Side-chain recognition between a nanobody and a DUF302 protein

The target was a bacterial DUF302 domain-containing protein.

Target sequence: MRLYLLEDFTSDQITAITSRLNEMELAGAMEGIYWLPCPQELLSDVQKDHTEECGPHCMAVEINGTELRMELLVRARNKLRCECVSYASPELRAHMIKYIDDMLTELDIYV

Starting nanobody, numbered sequentially along the chain: DVQLQASGGGSVQAGGSLRLSCVASQNIDSLLLTGWYRQVPGSQRERVALIVGGFINYAGSVEGRFTISRDNAKNSIYLQMNNLKPEDSAVYYCRAVKGSVYWGQGTQVTVSS

Co-folded model of the target and the binder:
């Protein structure tokens, strides 16, 4: 498993992060699970070709206790299993990690 | 900080068309989500159309009649509304997500029978 893990958030910080993710309407069906969309231009060719049928392509973000975990696997929200489900390229994972870091900075959370 | 300026609302008769525009203050390539919502007084804002990483989603009540699109060169998101019905009367808001959620000021659409 490849993931981006941030630990040791205060309860106020977790509340702020959770509130922001809910406001963005990124919440999944399971409590603490959020689906962060990947930009189309950074997807693989297979993922781009599959966007209409399998999309949107997202990374799972889990908020659990005082931790945030983002799995670097690109999942297809409309298909459980497909060849378009694969780990992110170096460019895509860097983009998605920066997105999380920038969101935290906007909340005045410094990791 | 993203500023959104919505325009294009107005009054039309049933069966008519309108095109809403939303201009963003930042490059729309960097936005996580973009879309249109609408609100009738006394109700919650409801989703009309979203663009999510190249994927497009419509509310069932507008599918086949409305088309969302974007023009990255103009930093603009559009909603083409065809075959309008009185039930489509609402204030329409554009919405963008980039670390935070940003809303336009809304533009009134009124459809008379």

All structures and binding outcomes described here were computed, not measured.

The first mutant, Gly54→Ser, altered a CDR2 glycine that grazed the target's Gln40 and Thr51. The modelled interface deteriorated sharply, and the nanobody could not be placed with confidence. The loop may need a backbone shape that glycine adopts most easily, or may lack room for a side chain.

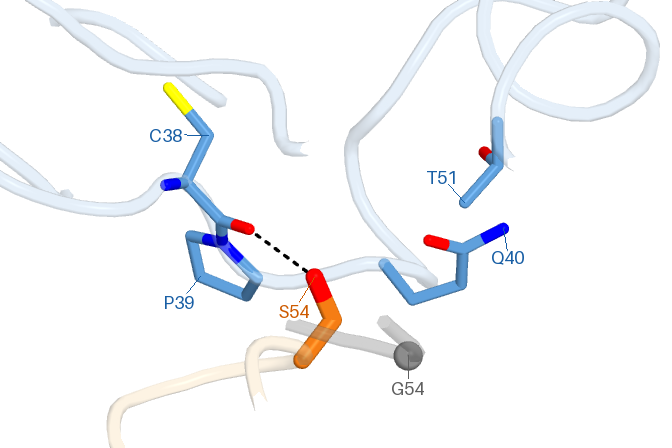
Gly54→Ser, with the old residue in gray, the new in orange, and target Cys38, Pro39, Gln40 and Thr51 in blue. Throughout, dashed lines are the polar contacts of just the one model drawn; some don't hold up in repeat predictions, and the text doesn't count them.

In CDR3, Gly99→Pro replaced a residue whose backbone hydrogen-bonded to target Arg20 and Tyr99. This mutation was expected to hurt. No reliable binding geometry emerged, perhaps because proline restricts the backbone and has no amide hydrogen to donate.

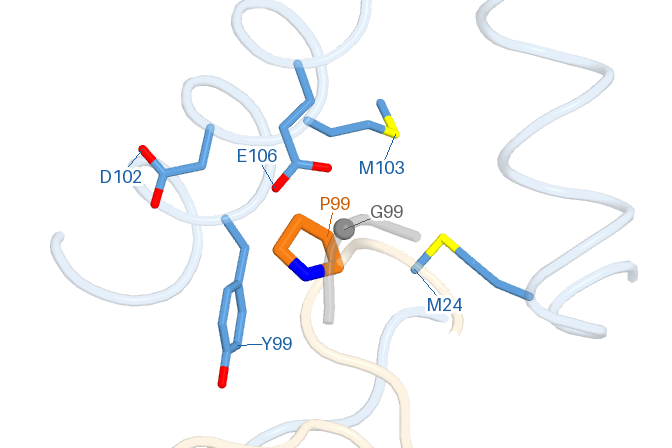
Gly99→Pro beside target Met24, Tyr99, Asp102, Met103 and Glu106.

Arg95→Val removed a CDR3 arginine that hydrogen-bonded to the backbone of target Glu23. It was predicted to destabilize the complex greatly, and left the nanobody's position uncertain. A short, neutral valine probably could not replace a long, positive side chain near the acidic Glu23 and Glu25.

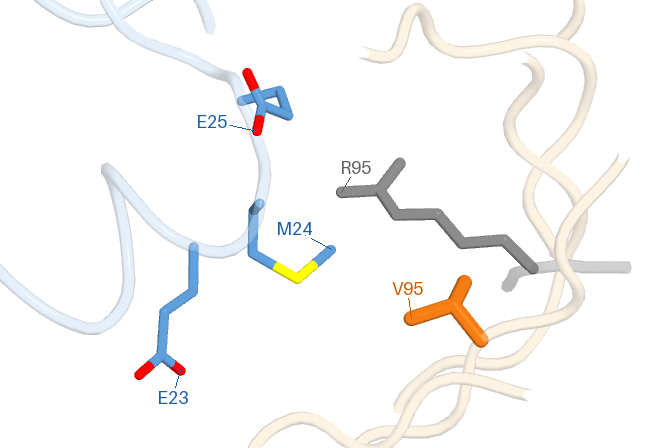
Arg95→Val beside target Glu23, Met24 and Glu25.

Gly99→Trp, also made in the starting design, put a large ring where glycine had offered backbone hydrogen bonds to target Arg20 and Tyr99. The modelled interface improved, and this became the best design so far. Tryptophan kept the backbone bond to Arg20 and lay against the target's helical residues Tyr99, Asp102, Met103 and Glu106, and covering that surface probably explained the gain. Elsewhere, binder Arg95 traded its bond to Glu23 for a salt bridge with Glu25, while binder Tyr37 and Ser100 lost hydrogen bonds to Glu25 and Arg20, respectively.

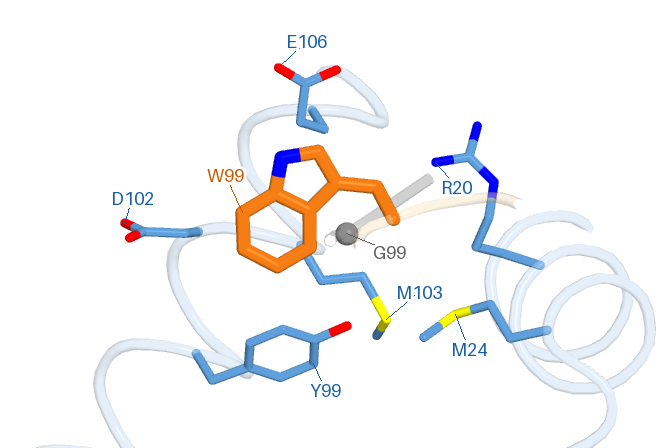
Gly99→Trp beside target Arg20, Met24, Tyr99, Asp102, Met103 and Glu106.

With Trp99 retained, Gly54→Tyr changed the CDR2 glycine lying lightly against target Gln40 and Thr51. The mutation was expected to hurt badly. As with serine, no dependable arrangement was found, suggesting that the loss of glycine mattered more than the size of its replacement.

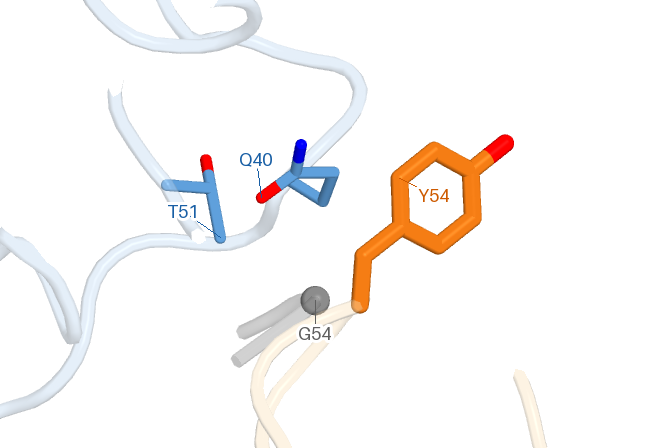
Gly54→Tyr beside target Gln40 and Thr51.

Leu32→Tyr replaced a CDR1 leucine nestled among target Leu26, Leu36, Pro37 and Tyr99. A large destabilization was predicted, with no clear placement of the nanobody. This mostly nonpolar site may have had no space for a longer, rigid side chain with a polar tip.

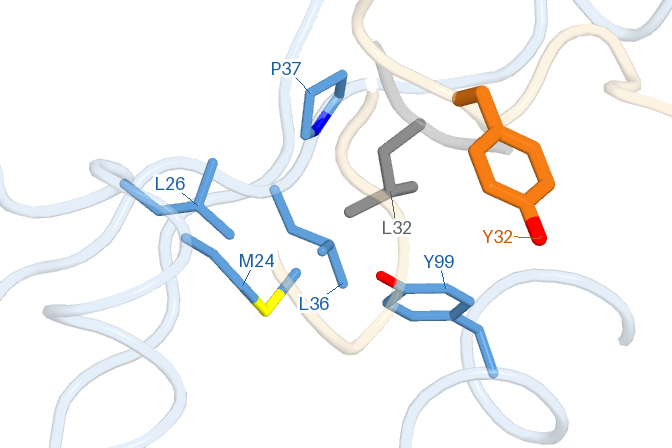
Leu32→Tyr beside target Met24, Leu26, Leu36, Pro37 and Tyr99.

Leu33→Met changed the neighboring residue, which only brushed target Leu26 and Pro37. It was predicted to stabilize the complex and was carried forward. Methionine packed against Leu26, binder Tyr37 and Ser100 regained their lost hydrogen bonds, and binder Val101 met target Glu23. The benefit may have come from a small resettling of the interface rather than from methionine's own contact.

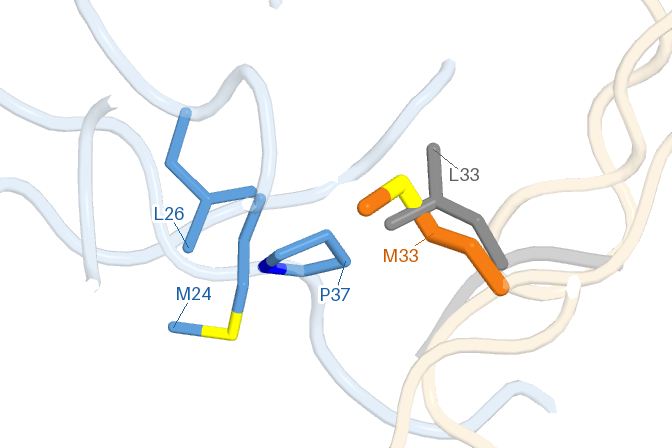
Leu33→Met beside target Met24, Leu26 and Pro37.

Trp99→Tyr exchanged the binder ring that covered target Tyr99, Asp102, Met103 and Glu106. The exchange was expected to help, and joined Met33 in the best design so far. Tyrosine preserved that packing and the backbone bond to Arg20 while adding a hydrogen bond to Asp102, and the backbone of binder Gly54 gained one to target Gln40. A ring tipped with a hydroxyl seemed well matched to a surface both nonpolar and acidic.

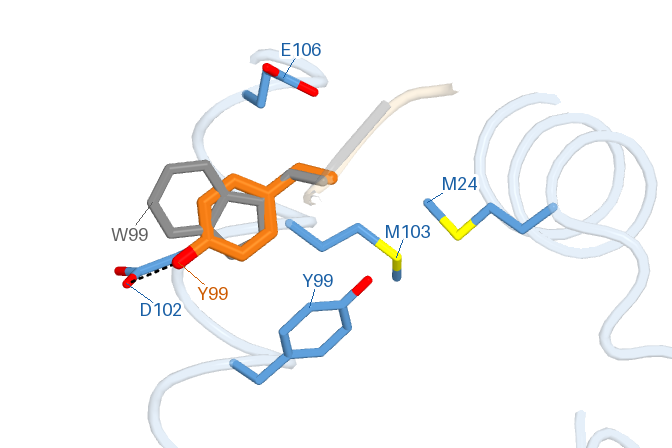
Trp99→Tyr beside target Met24, Tyr99, Asp102, Met103 and Glu106.

Val97→Phe enlarged a CDR3 residue resting on target Met24. The modelled interface deteriorated markedly. Phenylalanine still touched Met24, but binder Leu32, Met33 and Gly54 lost their respective contacts with target Tyr99, Leu26 and Gln40. The extra bulk probably propped the other loops away from the target.

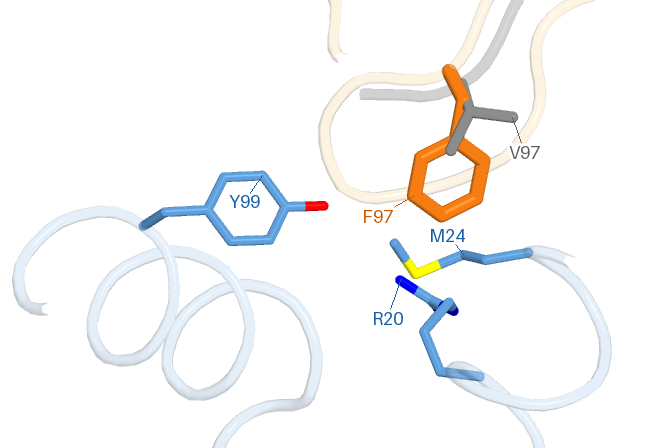
Val97→Phe beside target Arg20, Met24 and Tyr99.

Tyr99→Gly restored the binder's original residue, removing the ring that packed along the target helix and bonded to Asp102. The reversion was predicted to destabilize the complex strongly. Glycine made only backbone bonds to target Arg20 and Tyr99, and binder Gly54 and Lys98 lost theirs to target Gln40 and Tyr99, respectively. Backbone bonding alone apparently could not make up for the ring.

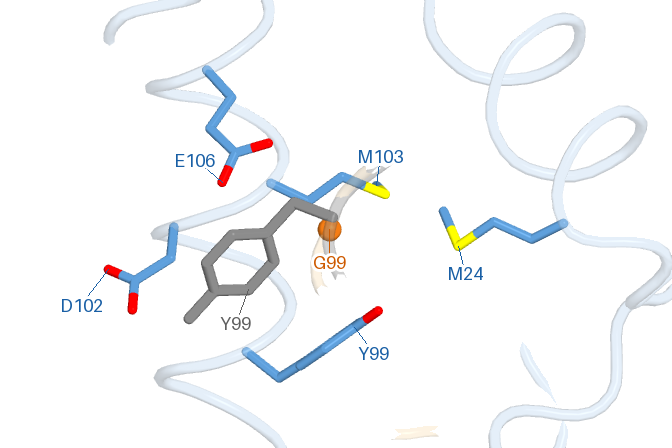
Tyr99→Gly beside target Met24, Tyr99, Asp102, Met103 and Glu106.

Phe55→Tyr added a hydroxyl to the CDR2 ring lying on the target loop at Gly55 and Pro56. The modelled interface was about as good as before, so phenylalanine stayed. Tyrosine kept the packing and hydrogen-bonded to target Asn78, a bond that may merely have replaced one with water.

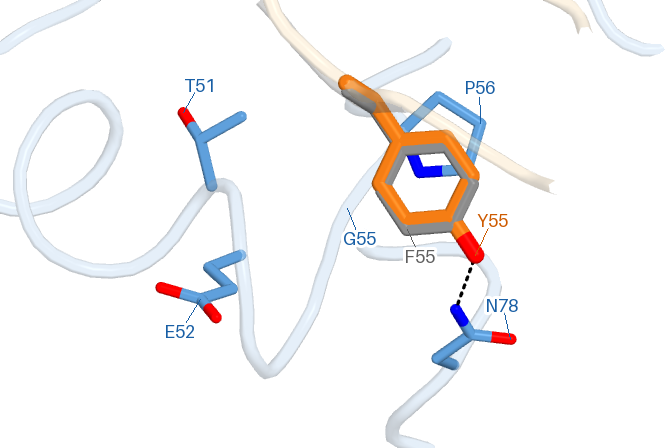
Phe55→Tyr beside target Thr51, Glu52, Gly55, Pro56 and Asn78.

Tyr99→Lys put a positive charge in place of the binder ring that touched target Tyr99, Met103 and the acidic Asp102 and Glu106. It was expected to hurt considerably. Lysine reached both acids but formed no salt bridge, and lost the Met103 contact and the hydrogen bond to Asp102. Binder Leu32 also parted from target Tyr99. Complementary charge seemed a poor substitute for a flat packing surface.

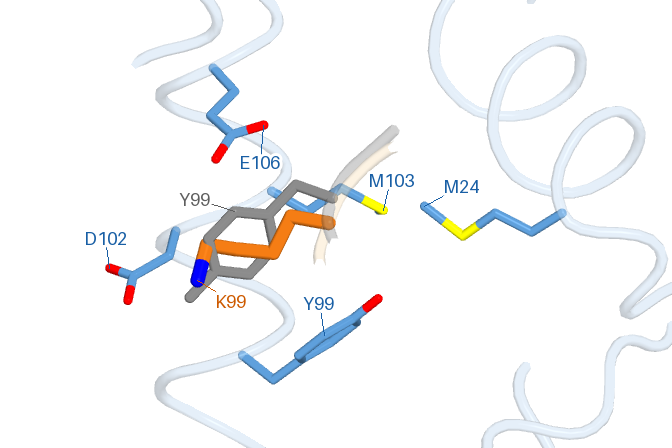
Tyr99→Lys beside target Met24, Tyr99, Asp102, Met103 and Glu106.

Tyr99→Asn swapped the same helix-covering ring for a small amide. The modelled interface deteriorated steeply. Asparagine touched Asp102, Met103 and Glu106, but neither packed against target Tyr99 nor bonded to Asp102, and binder Gly54 lost its bond to Gln40. It was probably too short to do either of tyrosine's jobs fully.

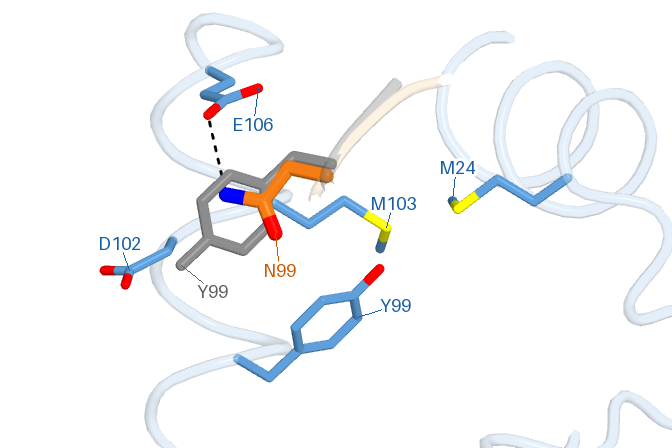
Tyr99→Asn beside target Met24, Tyr99, Asp102, Met103 and Glu106.

Gly53→Leu added a side chain where CDR2 skimmed target Cys38 and Gln40. The complex was predicted to be much less stable. Leucine met target Pro37, Cys38 and Pro39, but binder Leu32 lost contact with target Leu36 and Tyr99, and binder Val52 with Pro56. The new packing appeared to displace more valuable contacts.

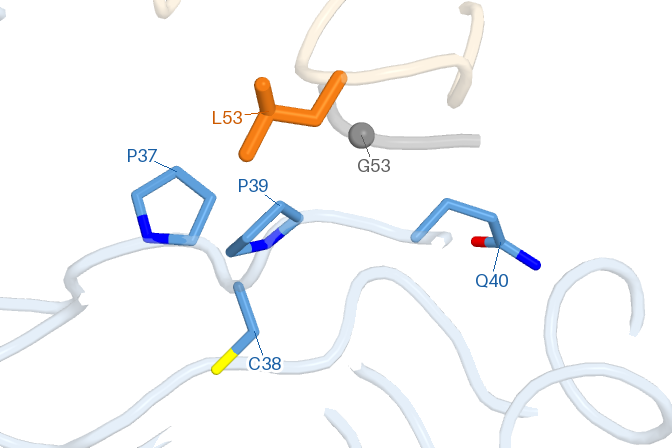
Gly53→Leu beside target Pro37, Cys38, Pro39 and Gln40.

Met33→Val shortened the CDR1 side chain that leaned on target Leu26. It was expected neither to help nor to hurt, and methionine was kept. Valine made no lasting target contact, and the bond from binder Gly54 to Gln40 disappeared. Neither interaction therefore seemed essential, and the contacts did not explain why valine matched methionine when leucine had not.

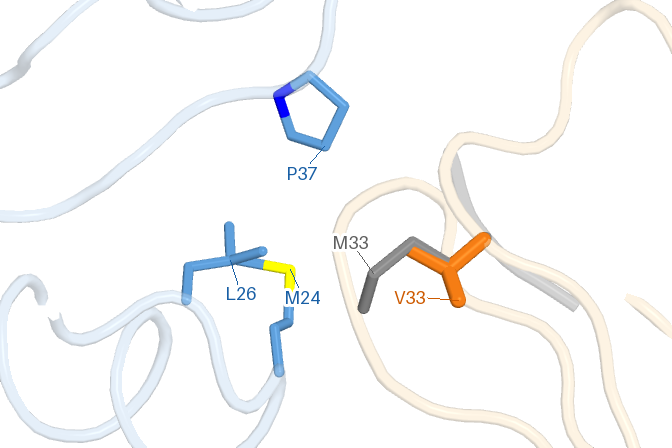
Met33→Val beside target Met24, Leu26 and Pro37.

Ser100→Thr added a methyl group to the CDR3 serine that hydrogen-bonded to target Arg20 and Glu106. Predicted stability hardly changed, and serine remained. Threonine packed against Arg20 without either bond, so the packing may have compensated, or the bonds may have been worth little.

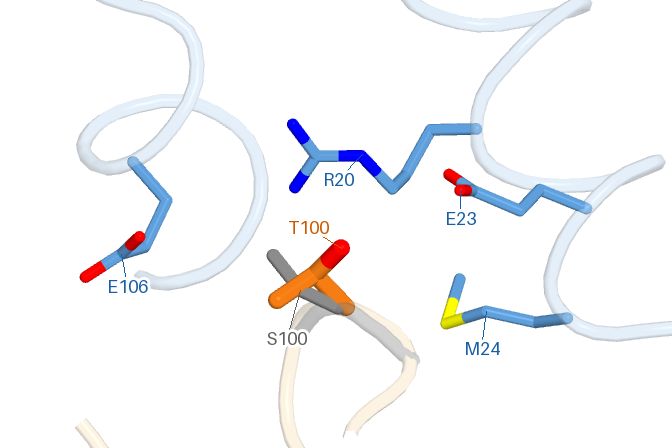
Ser100→Thr beside target Arg20, Glu23, Met24 and Glu106.

Val52→Trp enlarged a CDR2 residue in contact with target Pro37 and Pro56. The modelled interface deteriorated. Tryptophan kept both contacts and also reached Cys58, so the contacts alone gave no explanation, although the ring may have crowded the site.

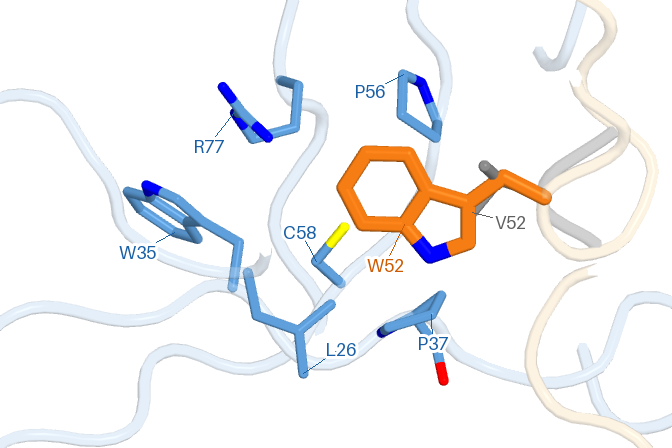
Val52→Trp beside target Leu26, Trp35, Pro37, Pro56, Cys58 and Arg77.

Asp29→His removed a negative charge in CDR1 that scarcely reached target Glu41. The mutation was predicted to make little difference and was not adopted. Histidine stayed just as marginal, probably too peripheral for its chemistry to matter.

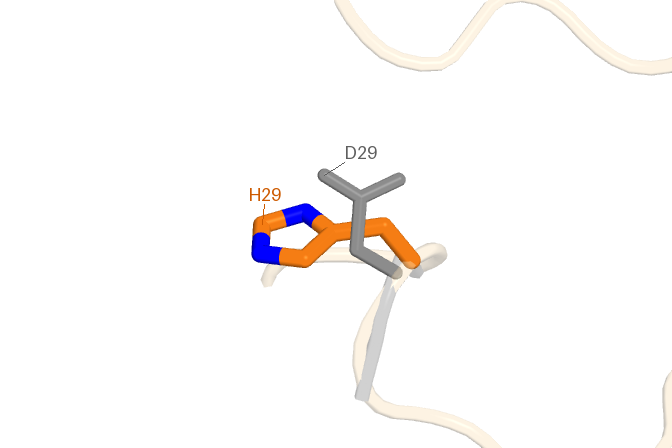
Asp29→His, with no target residue near enough to be drawn.

The best design overall carried Leu33→Met/Gly99→Tyr. Its interface was modelled with confidence and was greatly improved over that of the starting nanobody.

Final sequence: DVQLQASGGGSVQAGGSLRLSCVASQNIDSLLMTGWYRQVPGSQRERVALIVGGFINYAGSVEGRFTISRDNAKNSIYLQMNNLKPEDSAVYYCRAVKYSVYWGQGTQVTVSS

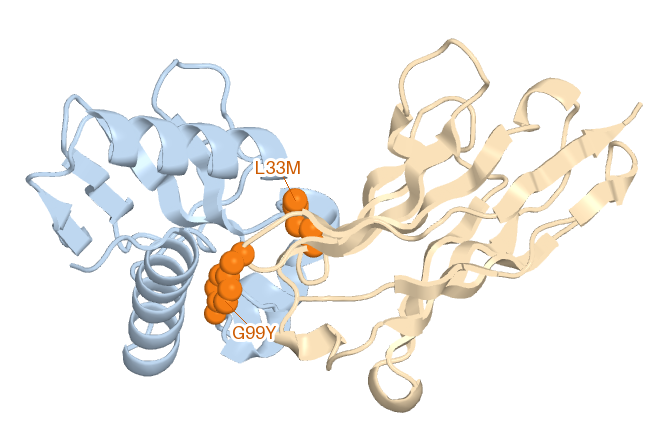
The whole final complex, with the target in pale blue, the binder in pale orange, and the Leu33→Met/Gly99→Tyr side chains as orange spheres.

Against this target, the predictions favored an aromatic residue at binder position 99, laid across the target's Tyr99, Asp102, Met103 and Glu106. Tyrosine, which also bonded to Asp102, did best, while glycine, proline, lysine and asparagine fared poorly. They also favored compact nonpolar side chains, with binder Leu32 against Leu36 and Pro37, Val52 against Pro37 and Pro56, and Val97 on Met24. Arginine was preferred to valine at binder position 95, beside target Glu23 and Glu25, and methionine or valine to leucine at 33.

Binder position 55 accepted phenylalanine or tyrosine, 100 serine or threonine, and 29 aspartate or histidine. The predictions argued against rings at binder positions 32, 52 and 97, and against replacing Gly53 or Gly54. Added bulk was expected to help over the target helix, but at positions 53 and 97 it came at the cost of contacts the nanobody already had.